# Mutating a minibinder against fatty acid-binding protein homolog 3

The target is fatty acid-binding protein homolog 3 from Rhabditida.

Target sequence: MNLYLTLFSFCFLAIMAEAASEIPEKFFGKYDLDRSENFDEFLAAKGVSWFVRQMIKLAKVSKVLAKNETPGKYNMENLTSKKNTLYHGWELGKTFEAEGLDGVAHKITFSFKDGVLSEHHIRLNDPEHSAETYYYTIENDQLVMKMVNNGITCRRWFKRSTGKK

Starting binder, the initial running best: MTEEELEKLIKDRGIRYSESDVRQLNYLEKKLKKNPEKFSPEEIKLLRVIRKVVDRRIKKGEIPKDSKGSKDAYSRYYLQ

The two are predicted to dock like this:
């Protein structure tokens, strides 16, 4: 066996392993909010008034995660009663700019590691203090969104849509 | 949620009103007037119930005198 060929094959496998990061098929679909844990406490810690939190509890939220038409690219959509975000054509590990649900420009980066899809945001109107990351997993065929802030861990469970919203 | 249910929840939770809370309520009502199609029937009903309860308590003099200093949570209403 040629030493150079063996060494080249090992380097190629390492490169392919790193470049093979992709979102598993079980993540794709359209999902509707089912339930939440600690969401009221999470919002309170962010300064949302009690009255507004009662209104937010009635909001309908859907998420769409899909492969993009272009291989290696993905779409994430947040469909809410007040505003939609349609993040199309992004790649894992590559930052893009888009408007968030708050109507402000964000730098957004998706990454995938160890069964967890991460969505990192920096608001451009407060870049030094606005970093937040949302963590997604699949549990019992549901999309589970986790958010942590100020020692509060919030989870929101999204079940697959049964058709028409 | 009925007015009675909301009154009980406010009492049980010890909810205190602030000027910021009233400002956020006023903002939501303004948005409802401007873009009613963005609000569900359930949201409209709840907002009206909240307004009735808040107005009744204001009439009773239950508005906190130190309602200044609340953080502006205005933009957080748009965060999900």
């Amino acid at each position: 066996m040629n030493l150079y060929l063996t060494l080249f094959s090992f380097c190629f496998l390492a490169i392919m392993a790193e470049a093979a990061s992709e979102i598993p098929e079980k993540f794709f679909g359209k999902y509707d909010l089912d339930r939440s844990e600690n969401f009221d406490e999470f919002l309170a810690a962010k300064g949302v008034s009690w009255f507004v939190r009662q209104m937010i509890k009635l909001a309908k939220v859907s998420k769409v995660l899909a492969k993009n038409e272009t291989p290696g690219k993905y779409n994430m959509e947040n469909l809410t009663s007040k505003k939609n975000t349609l993040y199309h054509g992004w790649e894992l590990g590559k930052t893009f700019e888009a408007e968030g649900l708050d109507g402000v420009a964000h730098k957004i980066t998706f990454s995938f590691k160890d069964g967890v899809l991460s969505e990192h945001h920096i608001r451009l109107n407060d870049p030094e203090h606005s970093a937040e990351t949302y963590y997604y997993t699949i549990e019992n065929d549901q999309l589970v969104m986790k958010m942590v802030n100020n020692g509060i861990t919030c989870r929101r469970w999204f079940k697959r849509s049964t058709g028409k919203k | 949620m009925t007015e009675e249910e909301l009154e009980k929840l406010i009492k049980d939770r010890g909810i205190r009103y602030s000027e910021s809370d009233v400002r956020q309520l006023n903002y939501l009502e303004k948005k409802l007037k401007k873009n009613p199609e963005k609000f569900s029937p359930e949201e409209i009903k709840l907002l009206r119930v909240i307004r009735k309860v808040v107005d009744r308590r204001i009439k009773k003099g239950e508005i906190p005198k130190d309602s200044k200093g609340s953080k502006d949570a205005y933009s957080r209403y748009y965060l999900q």

Every structure and every effect on binding described here is computed, not measured.

## Tyr77 to Ser

Binder Tyr77, in helix 4, has no consistent contact with the target. With serine here, predicted affinity holds about level, and the running best is unchanged. The pose shifts: Ser77 meets target Leu101, while binder Gln24 loses its hydrogen bond to the backbone of target Ser49. Gains and losses may simply cancel.

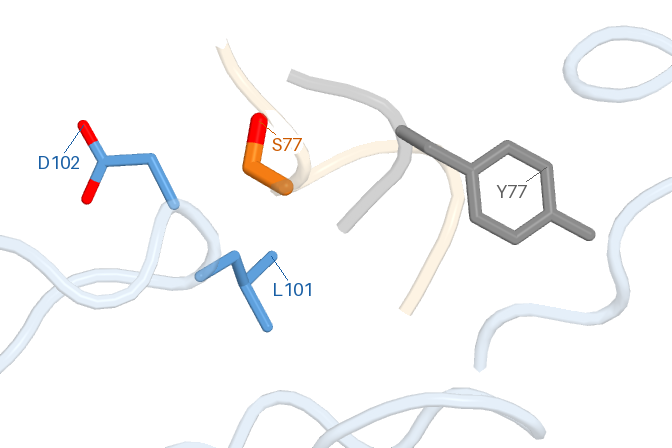
Tyr77 to Ser near target Leu101 and Asp102, with the old binder superposed on the new pose, the old side chain gray, the new one orange and target residues blue. Only one of the repeated predictions is pictured each time, with dashes for its possible hydrogen bonds; the text goes by what most predictions agree on, which may be fewer bonds.

## Glu43 to Pro

Binder Glu43, in helix 3, lies against target Met55 and Leu58 and forms a salt bridge with Lys82. The proline variant is predicted to engage the target far less strongly than the running best and is dropped. No reliable pose emerges. Proline cannot make the salt bridge and may also distort the helix.

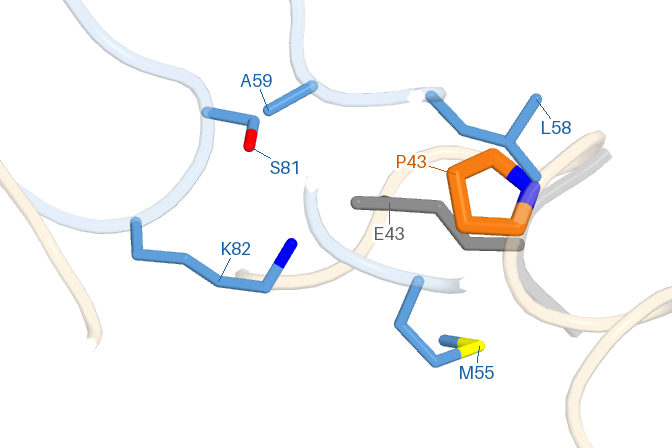
Glu43 to Pro, superposed on the earlier pose, with target Met55, Leu58 and Lys82.

## Asp21 to Val

In helix 2, binder Asp21 touches target Ser49 and Phe51. The model says valine greatly weakens the interface, so Asp21 stays. Again the binder finds no convincing placement. A small polar group probably suits the neighboring serine better than a branched hydrocarbon, and valine is also a poor helix former.

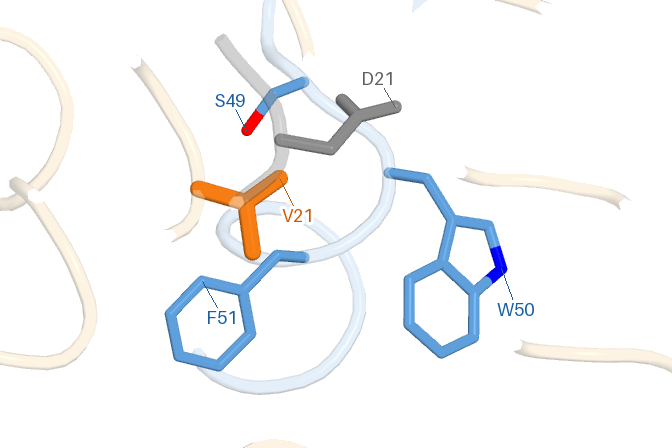
Asp21 to Val beside target Ser49, Trp50 and Phe51.

## Glu43 to Asp

This mutation shortens the binder glutamate that reaches target Met55, Leu58 and Lys82, while keeping its charge. With aspartate, the binder is expected to bind far less tightly, and the variant is discarded. Its pose is too uncertain to interpret. Charge alone seems insufficient: glutamate's reach and its preference for helices, which both replacements lack, probably matter.

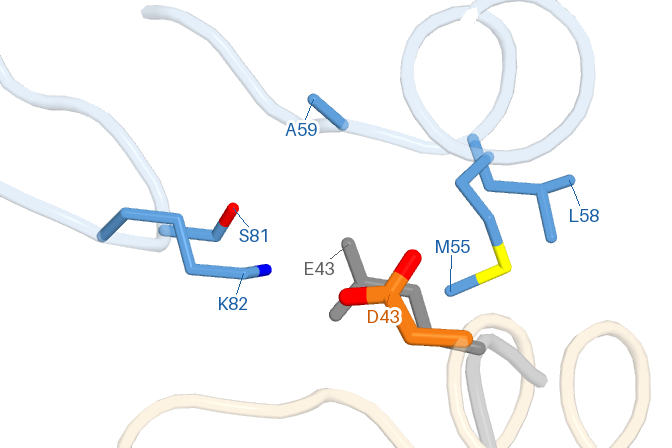
Glu43 to Asp, superposed on the earlier pose, with target Met55, Leu58 and Lys82.

## Gln80 to Leu

The binder's C-terminal residue, Gln80, rests against target Leu101. Per the model, leucine probably enhances recognition of the target, and this variant becomes the running best. Leu80 settles among target Phe39, Tyr134 and Met147, and its backbone hydrogen-bonds to Arg156. Binder Tyr74 also picks up target Met55 and Ile56. The aromatic and methionine side chains around Leu80 presumably welcome a hydrocarbon more than an amide.

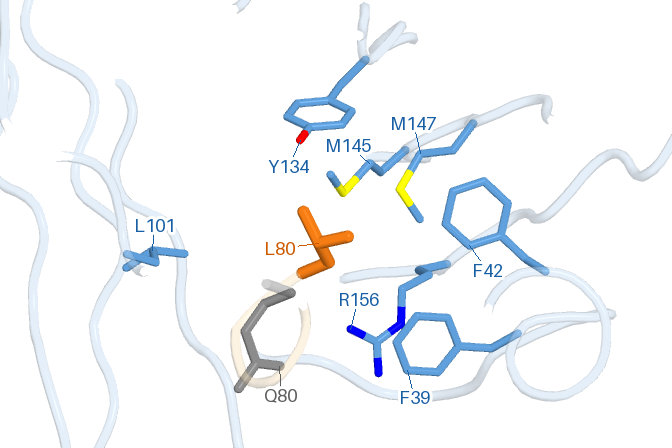
Gln80 to Leu with target Phe39, Leu101, Tyr134, Met147 and Arg156.

## Leu79 to Gln

Next door in the binder's tail, Leu79 contacts target Thr80 and Leu101. When glutamine goes in, predicted affinity rises sharply, and the mutation joins Leu80 in the running best. Gln79 keeps both contacts, adds target Lys83, and hydrogen-bonds to Thr85 and the backbone of Leu101. The likely advantage is that its amide satisfies polar groups that leucine cannot, so adjacent tail positions prefer opposite chemistry.

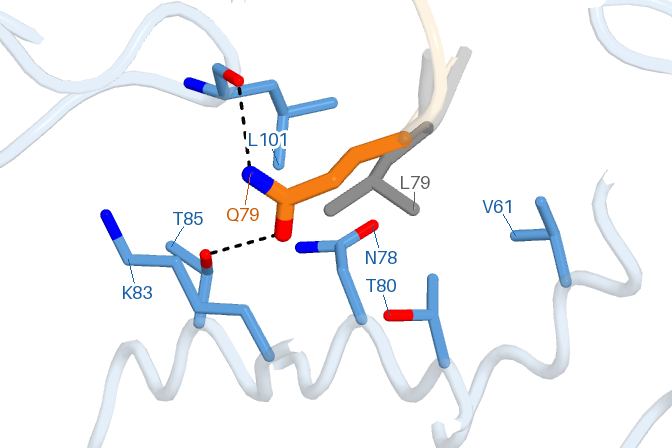
Leu79 to Gln with target Thr80, Lys83, Thr85 and Leu101.

## Lys38 to Asp

Binder Lys38, in the loop before helix 3, touches target Ser81 and Lys82 and hydrogen-bonds to both through its backbone. The aspartate variant is computed to engage the target much less strongly than the running best and is set aside. Asp38 only grazes Lys82, and both hydrogen bonds vanish. An acid near a lysine looks attractive on paper, but here it may disturb the loop geometry those bonds require.

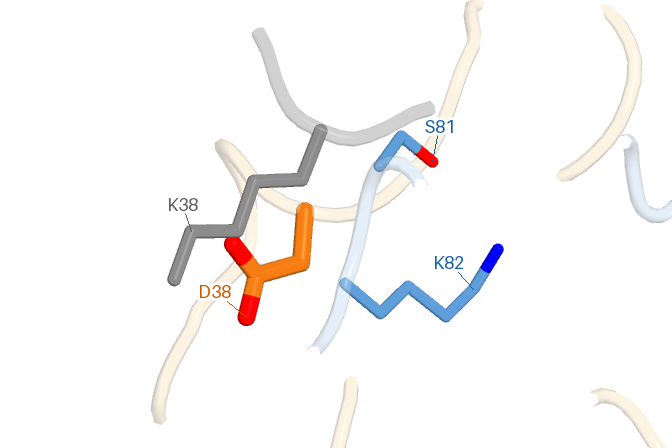
Lys38 to Asp beside target Ser81 and Lys82.

## Tyr74 to Val

From helix 4, binder Tyr74 contacts target Met55, Ile56 and Lys82, and hydrogen-bonds to that lysine. The model says valine severely weakens the interface, so the tyrosine is retained. Val74 just brushes target Val52 and Ile56. It is probably too short to span the nonpolar patch, and its side chain offers Lys82 no hydrogen bond.

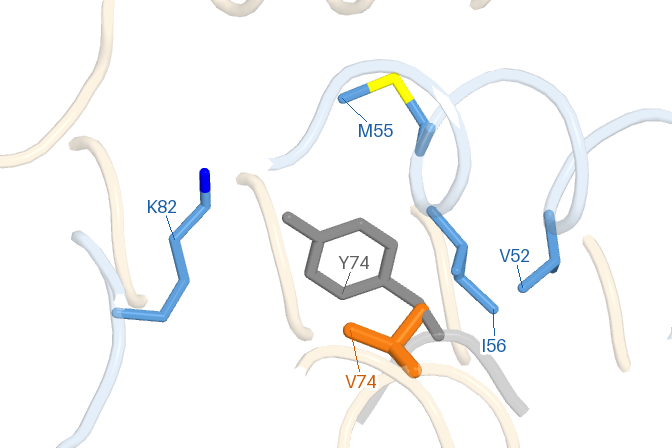
Tyr74 to Val with target Val52, Met55, Ile56 and Lys82.

## Ile15 to Leu

Binder Ile15, in the loop after helix 1, leans on target Trp50 and Phe51. With leucine, the binder is expected to bind about as tightly, and the running best stands. Leu15 gives up Phe51 but keeps Trp50, which suggests that covering the tryptophan is this position's main contribution.

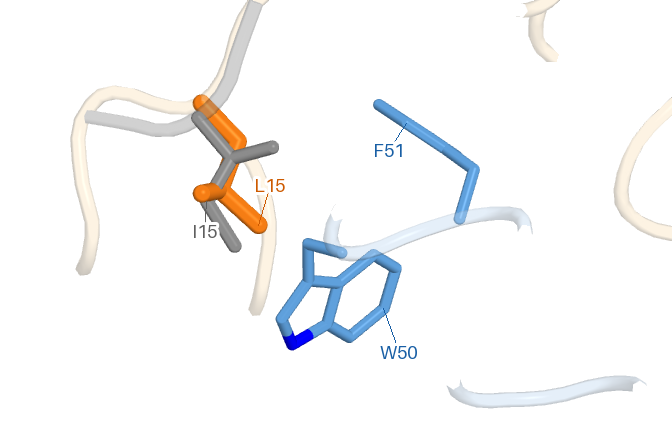
Ile15 to Leu beside target Trp50 and Phe51.

## Tyr77 to Leu

In the running best, unlike the starting binder, Tyr77 lies against target Leu43, Lys46 and Val48. Per the model, leucine probably impairs recognition badly, and it is not kept. Leu77 moves to target Val52 and Ile56, and binder Tyr74 loses contact with target Met55 and Lys82. Serine was tolerated before the tail changed, when Tyr77 had no regular partner, so the ring seems to have since become important for seating helix 4.

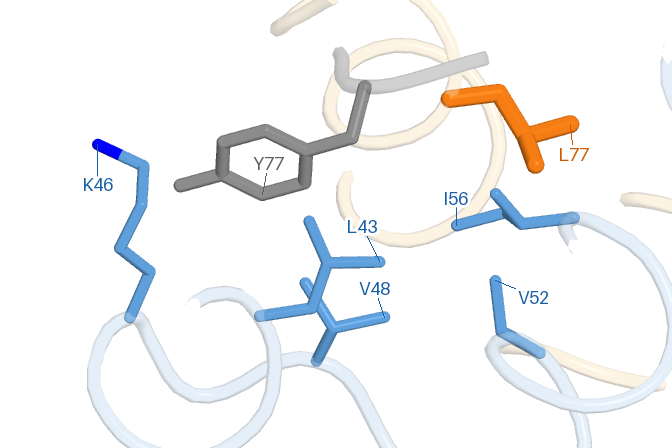
Tyr77 to Leu with target Leu43, Lys46, Val48, Val52 and Ile56.

## Arg76 to Gln

Binder Arg76, also in helix 4, touches target Asp102 but sits near the like charge of target Arg123. With glutamine in its place, predicted affinity falls steeply, so arginine remains. Gln76 still meets Asp102, but the tail's contacts rearrange and binder Lys38 loses its contacts with target Ser81, along with its packing against Lys82. Attraction to Asp102 may outweigh the repulsion, though the local contacts do not establish this.

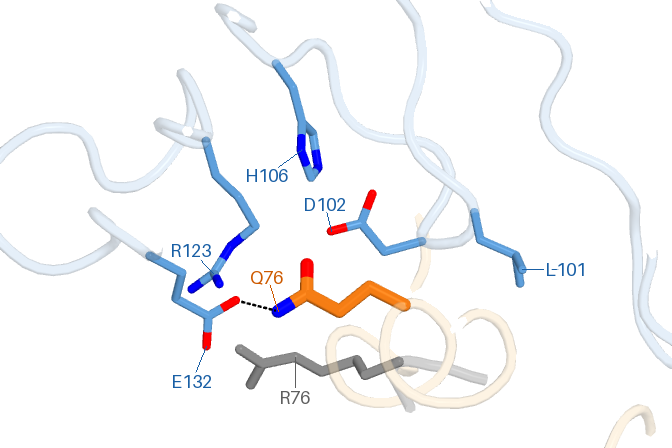
Arg76 to Gln with target Leu101, Asp102 and Arg123.

## Ile15 to Val

This mutation trims one carbon from binder Ile15, which touches target Trp50 and Phe51. The variant is predicted to engage the target less strongly than the running best and is rejected. Val15 keeps no stable target contact. Since leucine is tolerated, reaching Trp50 appears to matter more than how the side chain branches.

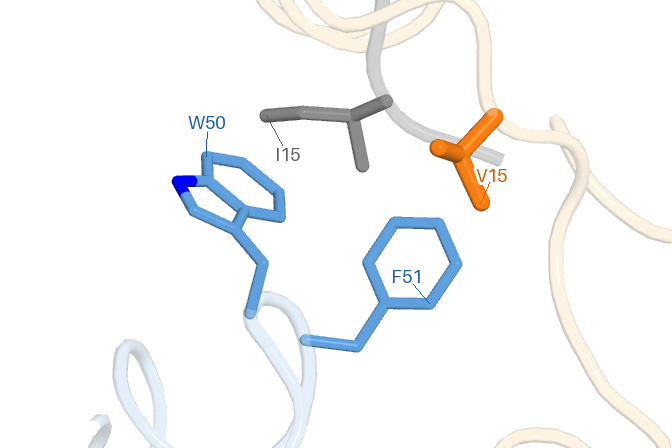
Ile15 to Val beside target Trp50 and Phe51.

## Lys38 to Ala

Alanine removes most of the side chain of binder Lys38, the loop residue hydrogen-bonded to target Ser81 and Lys82. The model says this leaves the interface essentially intact, and the running best keeps its lysine. Ala38 preserves both backbone hydrogen bonds. The positive charge thus looks dispensable, and aspartate's cost more likely came from displacing the backbone.

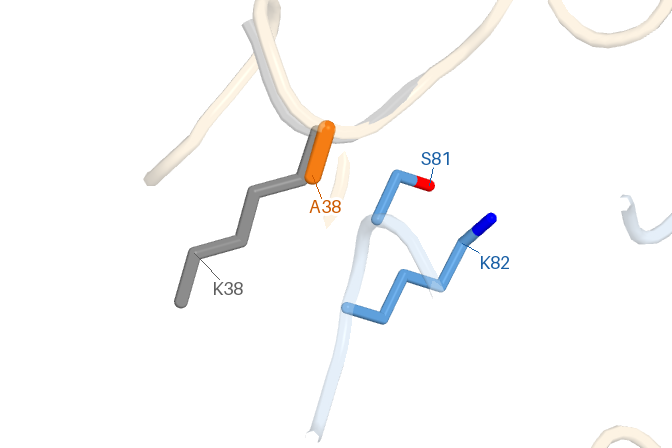
Lys38 to Ala beside target Ser81 and Lys82.

## Tyr74 to Leu

Here leucine replaces the binder tyrosine that bridges target Met55, Ile56 and Lys82. With this mutation, the binder is expected to bind much less tightly, and Tyr74 stays. Leu74 reaches only target Val52, and binder Gln79 loses its hydrogen bond to the backbone of target Leu101. Neither aliphatic replacement substitutes for tyrosine, though these variants cannot separate the value of its ring from that of its hydroxyl.

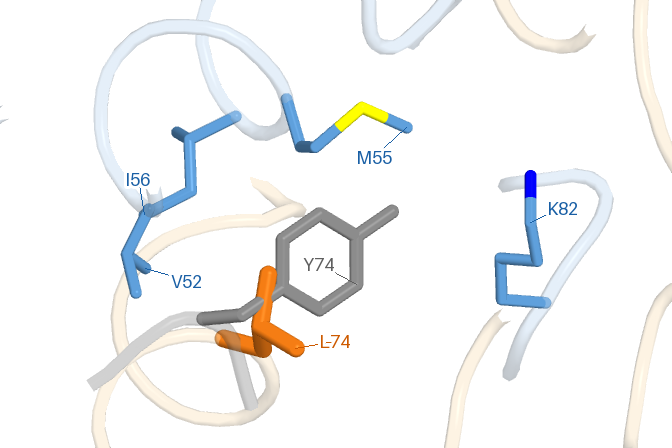
Tyr74 to Leu with target Val52, Met55, Ile56 and Lys82.

## Ser75 to Thr

Binder Ser75, in helix 4, makes only glancing contact with target Leu101 and Asp102. Per the model, threonine probably leaves recognition intact, and the running best does not change. Thr75 is equally peripheral, so its extra methyl apparently neither helps nor obstructs.

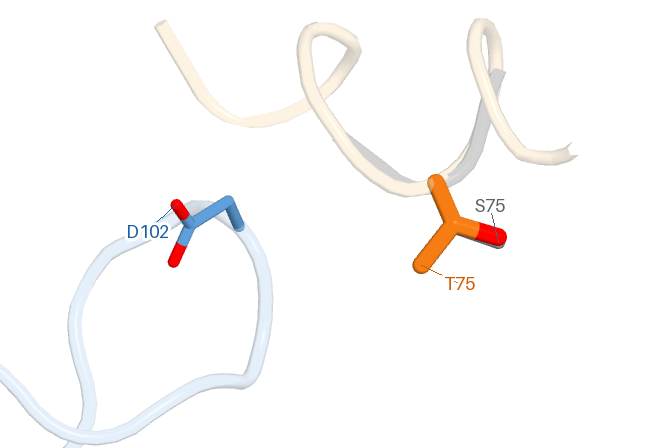
Ser75 to Thr near target Asp102.

## Tyr17 to Phe

Binder Tyr17, in the loop before helix 2, sits against target Phe51. When phenylalanine replaces it, predicted affinity rises, and this variant becomes the running best. Phe17 keeps the same partner, but the neighbors rearrange: binder Leu25 and Leu47 gain contact with target Phe51, while binder Ile10 and Ile15 lose it. Removing the hydroxyl may let this nonpolar cluster fit together better.

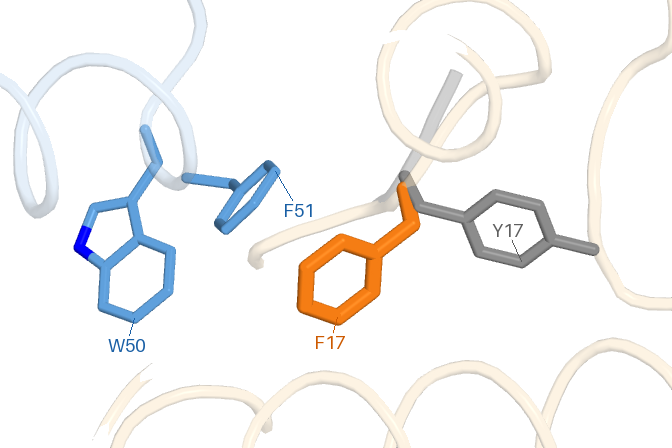
Tyr17 to Phe beside target Trp50 and Phe51.

## The resulting binder

The best design overall carries Gln80 to Leu, Leu79 to Gln and Tyr17 to Phe. It is predicted to bind far better than the starting binder, with a confidently modelled interface.

Final sequence: MTEEELEKLIKDRGIRFSESDVRQLNYLEKKLKKNPEKFSPEEIKLLRVIRKVVDRRIKKGEIPKDSKGSKDAYSRYYQL

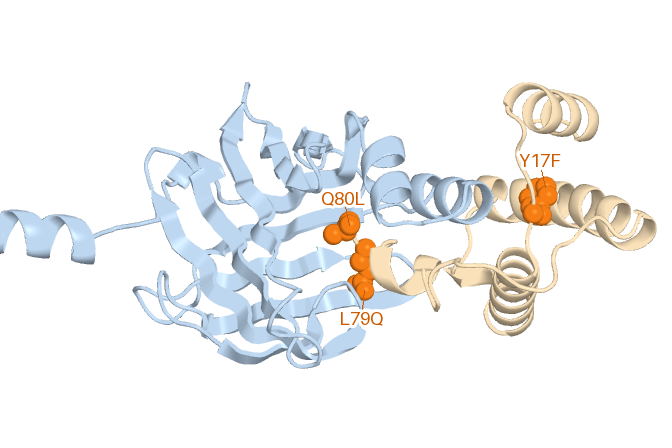
The whole final complex, with the target pale blue, the binder pale orange and the mutated side chains as orange spheres.

## What this target wants from a binder

The predictions favor nonpolar cover for target Trp50, Phe51 and Met55. Binder Leu6, Leu9, Leu46, Leu47 and Ile50 supply much of it, though none was mutated. Position 15 does best with the reach of isoleucine or leucine, and position 17 prefers phenylalanine to tyrosine. At the patch's edge, polar Asp21 suits target Ser49.

Around target Lys82, the predictions favor glutamate at binder position 43, tyrosine at 74, and a backbone at 38 placed to hydrogen-bond, which lysine and alanine both allow. In the tail, they favor glutamine at 79 for target Thr85 and the Leu101 backbone, and leucine at 80 for target Phe39, Tyr134 and Met147. With that tail in place, binder Arg76 and Tyr77 are worth keeping, while position 75 accepts serine or threonine.

The predicted liabilities in the binder are valine at 15 or 21, aspartate at 38, proline or aspartate at 43, glutamine at 76, and trading tyrosine for valine or leucine at 74 or for leucine at 77.